An arginine stands out on the binding surface of this target, a bacterial DUF1844 domain-containing protein. It projects from a helix one turn from an aspartate, offering charge and hydrogen bonds beside a stretch of nonpolar side chains. The binder is a helical minibinder of 87 residues.

Target sequence: MSEKAVLPEVTFTTFIMSLNTSCLVCLGELPEPSSGETKKDLACAKHTIDTLEMLKQKTKGNLEKEEEDLLSHILYDLKMRYVKALK

Starting binder: SYLRREKQKMLAYIDSVIEFSARDIAGYKADLEEIGDKDPDLREATERSVIAYTLSIKLLKQVRRVVTEAPSLELIAAARGFLRAGQ

Here is the predicted structure of the unmutated complex.
């Protein structure tokens, strides 16, 4: 037994990055992990964006600067992609 | 085998996310050259996004190793749960 791989620590940053990835899958920008298919599900994308927005409101005043900047960036980016996907 | 197929699907997904994130980082670094000193707040936010996505890639590579070395579907499911946090 040489070395063991372990899953990374769950942090606010890893959590919101996973939501960002989930939204990109919903937007059809990344393949769905189980099937490998790419499919737009705009209701799923909107729900994920709403989740991130709710997190932003619930964490107001309690985030480190880098966490706040990342969350704001993610929300801006995903909303832009969502609007583009409506076309 | 089924285990090998599930590993291959998960590895392809992880690699897609890593590639997407690396492309975003490259875009942010190009943005930093355009911003220069003109907008210090935007520059700082962009720099923090680079740091966050770089960390995300590091963590994804760690999960990739867990999936590669996984002896069972149970560990694959745990890795999937980590990637899909907040679903």
């Amino acid at each position: 037994m040489s070395e063991k791989a372990v899953l990374p620590e769950v942090t606010f940053t890893t959590f919101i990055m996973s939501l960002n990835t989930s939204c990109l899958v919903c937007l059809g920008e990344l393949p769905e992990p189980s099937s490998g298919e790419t499919k737009k599900d705009l209701a799923c994308a909107k729900h994920t964006i709403d989740t991130l927005e709710m997190l932003k409101q619930k964490t107001k005043g309690n985030l480190e600067k880098e966490e706040e900047d990342l969350l704001s960036h993610i929300l801006y980016d995903l909303k832009m992609r969502y609007v583009k996907a409506l076309k | 085998s089924y285990l090998r197929r599930e590993k291959q699907k998960m590895l392809a997904y992880i690699d897609s996310v890593i590639e997407f994130s690396a492309r975003d980082i490259a875009g942010y670094k190009a943005d930093l050259e355009e911003i220069g000193d003109k907008d210090p707040d935007l520059r700082e936010a962009t720099e923090r996004s680079v740091i966050a996505y770089t960390l995300s890639i590091k963590l994804l590579k760690q999960v990739r190793r867990v999936v590669t070395e996984a002896p069972s579907l149970e560990l694959i499911a745990a890795a999937r749960g980590f990637l899909r946090a907040g679903q």

All structures and effects on binding described here are computed, not measured. Each trial alters the baseline, the best binder so far, which at first is the starting design.

## Trial 1: K9L and G86L

Leucine replaces both K9, which hydrogen-bonds from binder helix 1 to the backbone of target S34, and G86, a loop residue that grazes target L19. The pair is computed to be unfavorable and is set aside. The variant cannot be placed reliably on the target, and neither substitution can be blamed alone.

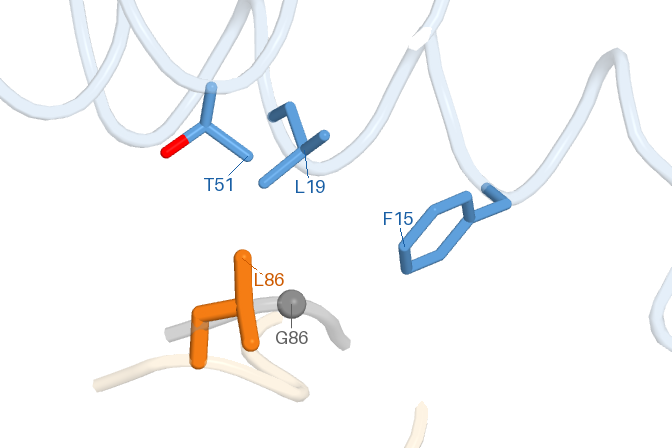
G86L near target F15, L19 and T51, with the variant laid onto the earlier pose (old side chain gray, new one orange, target residues blue). These views use one predicted model apiece and draw its polar contacts as dashes; the text goes by what most predictions agree on, which may be fewer bonds.

## Trial 2: V66A

V66A shortens a helix 2 valine that rests against target loop residues A5, V6 and L7. The modelled interaction is essentially unchanged, so valine stays. Alanine reaches only target A5, which suggests that the rest of this packing contributes little.

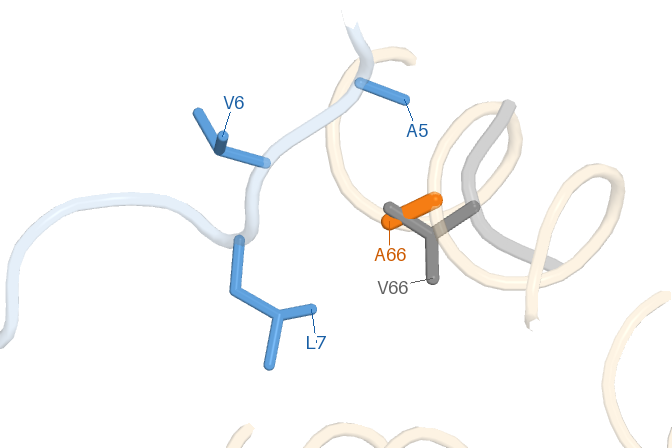
V66A beside target A5, V6 and L7.

## Trial 3: Q62M

Binder Q62, on helix 2, lies against target P8 and here becomes methionine. The substitution is computed to be neutral and is not kept. Methionine meets the same proline, so the glutamine amide appears dispensable.

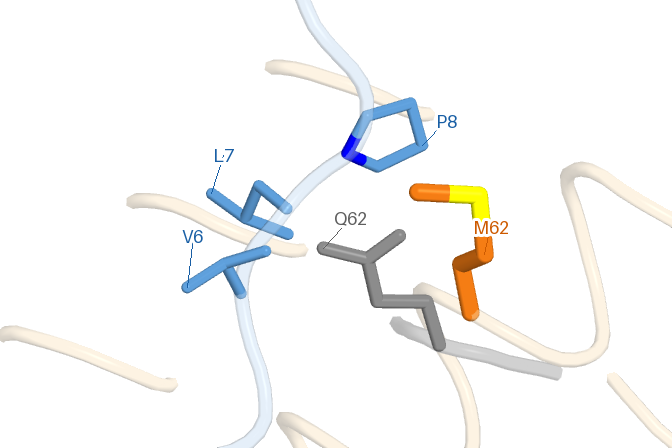
Q62M with target V6, L7 and P8.

## Trial 4: V63F

V63F puts an aromatic ring in place of a helix 2 valine that contacts target L7 and P8. The modelled interaction gets weaker, and the baseline stands. No dependable pose emerges; the ring may be too large for the space beside the target loop.

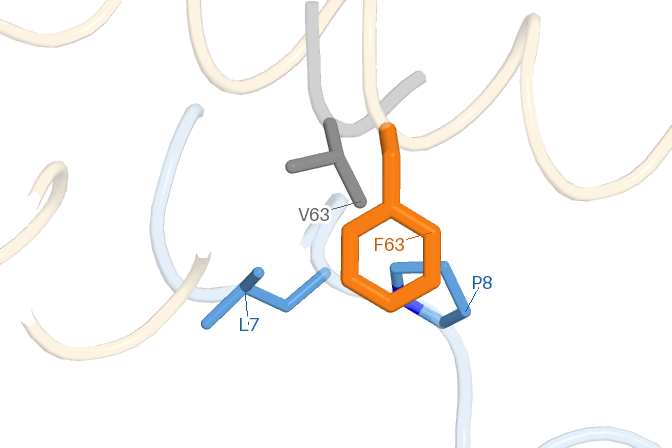
V63F next to target L7 and P8.

## Trial 5: Q62F

Binder Q62, the neighbor of target P8, now becomes phenylalanine. This is computed to be strongly unfavorable, and glutamine remains. The new contacts are uncertain because the pose is unreliable. Since methionine is tolerated, the likely difficulty is the ring's rigid bulk rather than its nonpolar character.

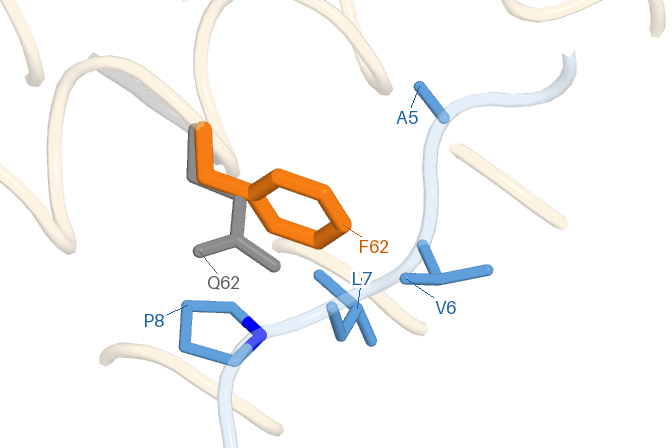
Q62F laid onto the earlier pose, with target A5, V6, L7 and P8.

## Trial 6: S16I and V17H

Adjacent helix 1 residues change together: S16, which brushes target L30 and P31, becomes isoleucine, and V17, which leans on target L30, becomes histidine. The modelled interaction gets much stronger, and both enter the baseline.

I16 packs against target P31, while H17 spans target T21 and L30. Elsewhere, binder Y28 gains a hydrogen bond to target D77, and binder R84 meets target V25. The larger side chains probably fit this surface more fully, though their separate contributions are unknown.

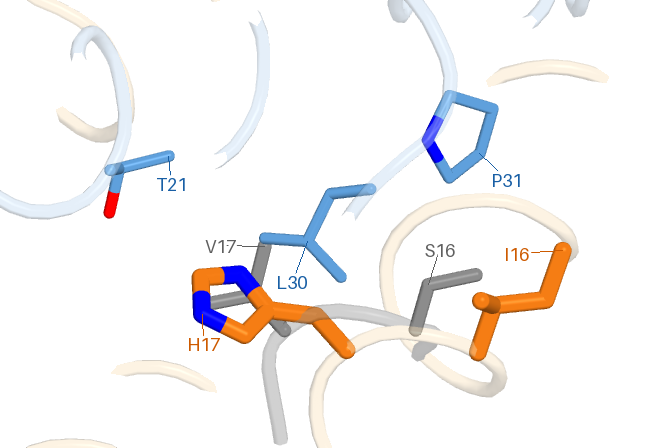
S16I and V17H with target T21, L30 and P31.

## Trial 7: A85P

Proline replaces A85, a binder loop residue that touches target S18 and L19. The alanine's backbone also hydrogen-bonds to target S22 and to the backbone of S18. The substitution is computed to be unfavorable and is dropped.

P85 retains only the packing on target S18, although binder Q62 gains a hydrogen bond to the backbone of target V6. Proline lacks an amide hydrogen and restricts the chain, which plausibly disrupts bonds that help this baseline.

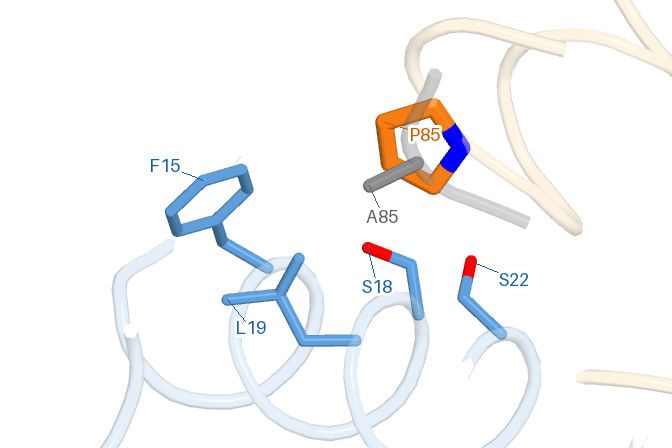
A85P among target F15, S18, L19 and S22.

## Trial 8: A85L

The same alanine, held against target S18, L19 and S22, becomes leucine. The modelled interaction gets weaker, so alanine is retained.

L85 lies against target P33 instead. Binder R84 loses target S22 and V25, and binder F82 loses target V10, while binder Q62 again bonds to the target V6 backbone. The larger side chain seems to push the binder's tail out of its seat.

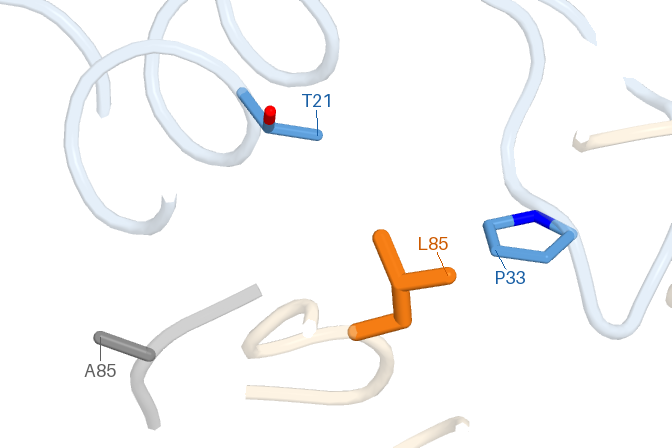
A85L with target T21 and P33, the old binder laid onto the new pose.

## Trial 9: E69Q

E69Q removes the charge from a helix 2 glutamate in glancing contact with target M1, K4 and A5. Little changes in the modelled interaction, and the baseline holds. Q69 packs against target A5 and bonds to its backbone, and binder Y53 gains a hydrogen bond to target R81. Such bonds may do little more than replace bonds to water.

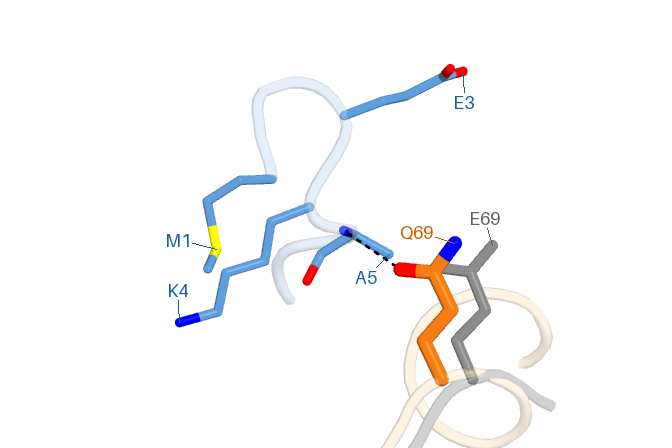
E69Q near target M1, E3, K4 and A5.

## Trial 10: A52I

Binder A52, on helix 2, only just reaches target M17 and L70. Its replacement by isoleucine is computed to be strongly favorable and is carried forward.

I52 nestles against target M17, H73 and I74, probably filling space between the target helices that alanine leaves empty. Binder Y28 gains a hydrogen bond to target R81, binder A45 meets target Y76, and binder S49 switches its hydrogen bond from target H73 to D77. Binder F82 loses contact with target V10.

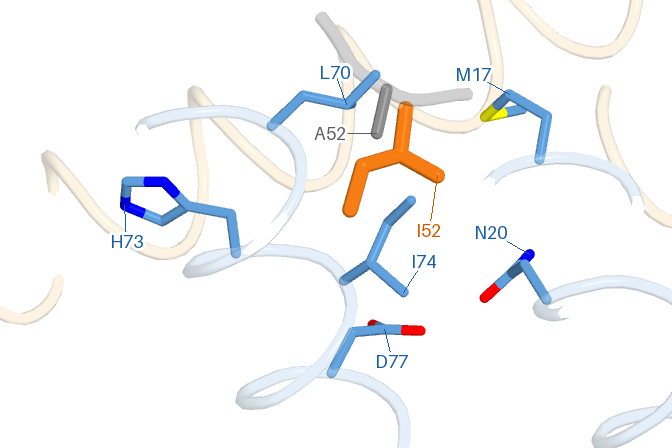
A52I surrounded by target M17, N20, L70, H73, I74 and D77.

## Trial 11: R48G

R48G removes a helix 2 side chain that forms a salt bridge with target D69 and lies against target H73. The modelled interaction gets stronger, and glycine joins the baseline.

G48 hardly contacts target H73, but binder I52 now also packs against target D77. Removing bulk may let the helix settle more snugly, outweighing both the lost salt bridge and glycine's usual cost in a helix.

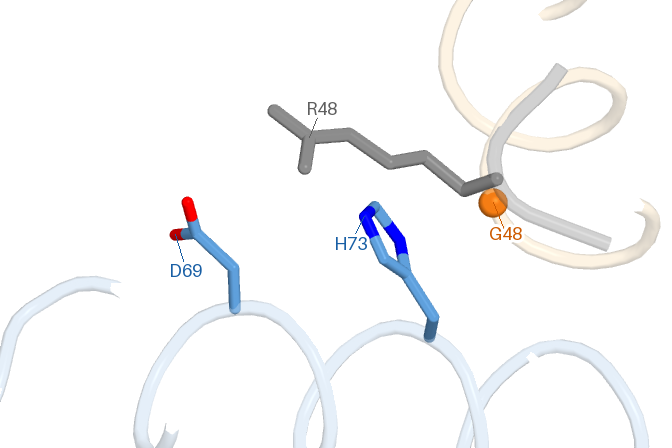
R48G with target D69 and H73.

## Trial 12: A70Q

Glutamine replaces A70, a binder loop residue with no persistent target contact. The computed effect is negligible, and alanine stays. Q70 touches target K4 and bonds to the target A5 backbone, while binder L75 meets target L7. Extra contacts near the target's N terminus again seem to add little.

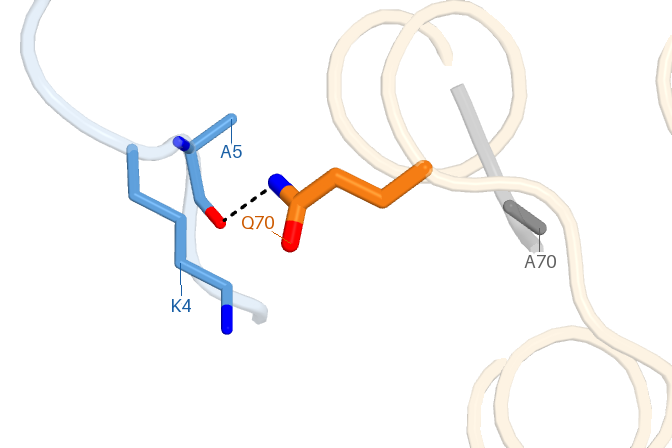
A70Q beside target K4 and A5.

## Trial 13: V66A and A85P

This trial combines V66A, at the valine facing target A5, V6 and L7, with A85P, at the alanine that touches target S18 and L19 and bonds to S22. The modelled interaction holds roughly steady, and neither is adopted.

A66 contacts target V6 and L7, and P85 keeps only target S18. Binder R80 gains target S34, while binder R84 loses target T21. The contacts do not explain why proline's earlier penalty is absent; both the baseline and the accompanying substitution differ from trial 7.

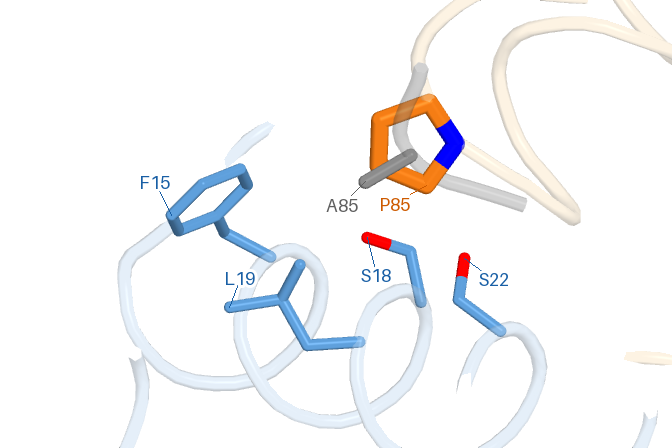
A85P with target F15, S18, L19 and S22.

## Trial 14: Q62E and V66A

Q62E adds a charge beside target P8, while V66A trims the valine lying along target A5, V6 and L7. Together they are computed to be neutral, leaving the baseline as it is.

E62 still touches target P8, and A66 touches target L7. Binder L59 loses target P8, while binder L55, L75 and F82 gain target L70, A5 and V10, respectively. These shifts may offset one another.

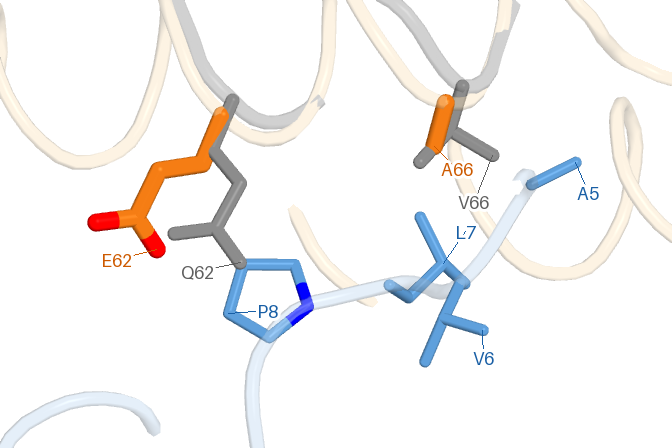
Q62E and V66A along target A5, V6, L7 and P8.

## Trial 15: L55W

Tryptophan replaces L55, a helix 2 residue in contact with target M17. The modelled interaction is about as strong as before, so leucine remains. W55 covers target T13 and L70 as well as M17, and binder F82 regains target V10. There appears to be room for a large ring, but no reward for it.

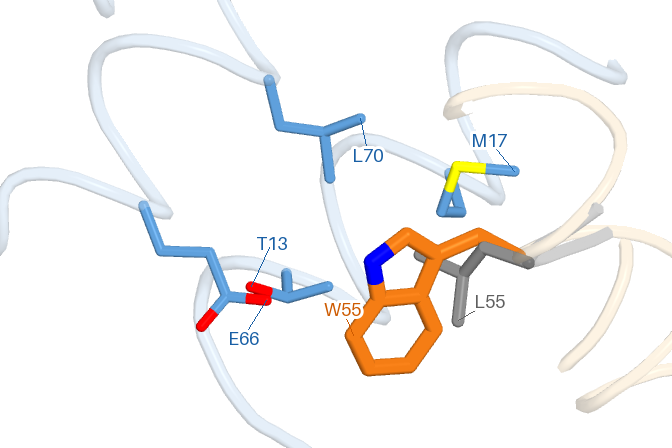
L55W with target T13, M17, E66 and L70.

## Trial 16: G48Q

G48Q restores a side chain where the binder's glycine skims target H73. It is computed to be unfavorable, and glycine is kept. Q48 packs against target H73, and binder I52 loses target D77. Both glutamine and arginine fare worse than glycine, supporting the inference that a long side chain here props the helices apart.

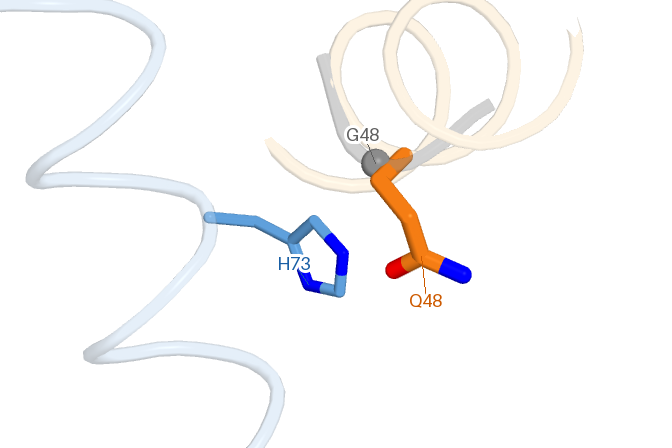
G48Q next to target H73.

## Trial 17: Y53F

Binder Y53, on helix 2, packs against target L24 and D77 and hydrogen-bonds to target D77 and R81. Removing its hydroxyl with Y53F is computed to make little difference, and tyrosine stays. F53 keeps only target L24. The lost bonds may be redundant, since binder Y28 engages the same charged pair in the baseline.

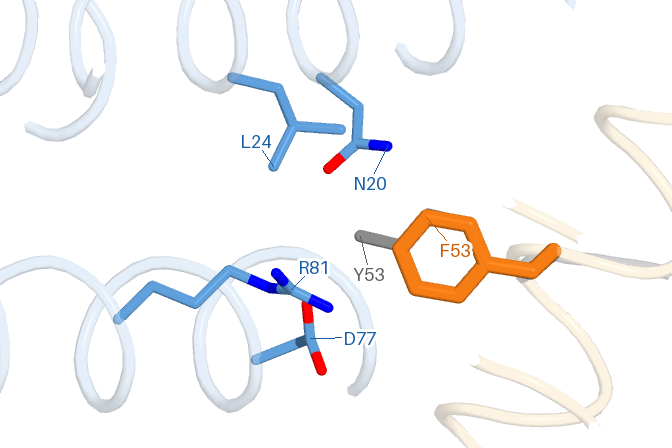
Y53F with target N20, L24, D77 and R81.

## Trial 18: F20D

Aspartate replaces F20, whose ring extends from helix 1 over target L24, E29 and L30. The modelled interaction stays much the same, and the substitution is not taken up. D20 touches only target L30. The contacts leave unexplained why losing the ring costs so little.

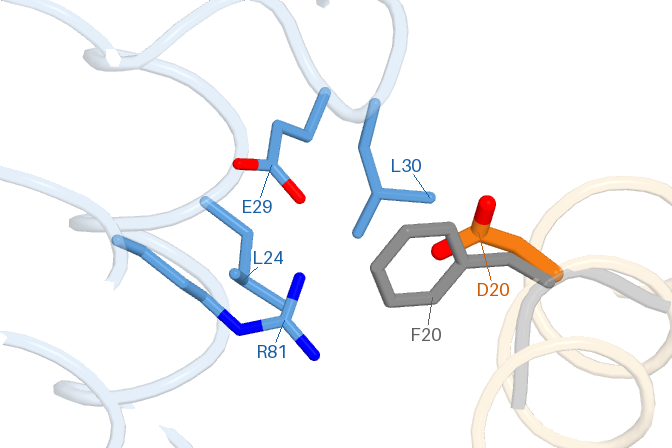
F20D near target L24, E29, L30 and R81.

## The resulting design

The best design overall comes from trial 11 and carries S16I, V17H, R48G and A52I. Its modelled interaction is much stronger than that of the start, and its interface is predicted with confidence.

Final binder: SYLRREKQKMLAYIDIHIEFSARDIAGYKADLEEIGDKDPDLREATEGSVIIYTLSIKLLKQVRRVVTEAPSLELIAAARGFLRAGQ

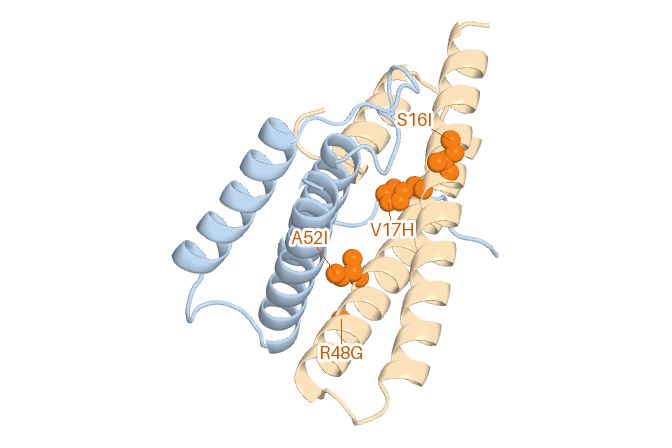
The whole final complex, with the target pale blue, the binder pale orange and side chains that differ from the start as orange spheres.

## What the target wants

The predictions favor close packing along binder helix 2: a branched nonpolar residue at 52, against target M17, H73 and I74, with glycine a turn away at 48. On helix 1 they favor I16 and H17 as a pair, covering target T21, L30 and P31. Compact side chains are preferred at binder 63, where valine meets target L7 and P8, and at binder 85, where alanine lies against target S18 and L19 and bonds to S22.

Around these positions, binder D24, Y28, S49 and Y53 supply polar partners for the target's D77 and R81 pair, although the Y53 hydroxyl appears optional. Binder L59, F82 and R84 add further packing but are untested. The substitutions tried at binder 20, 55, 66, 69 and 70 leave predicted binding about the same.

The predictions disfavor phenylalanine at binder 62 or 63, long side chains at 48, leucine at 85, and K9L combined with G86L. Proline at 85 is a risk that depends on context. Overall, they favor a close fit between the helices over extra contacts near the target's N terminus.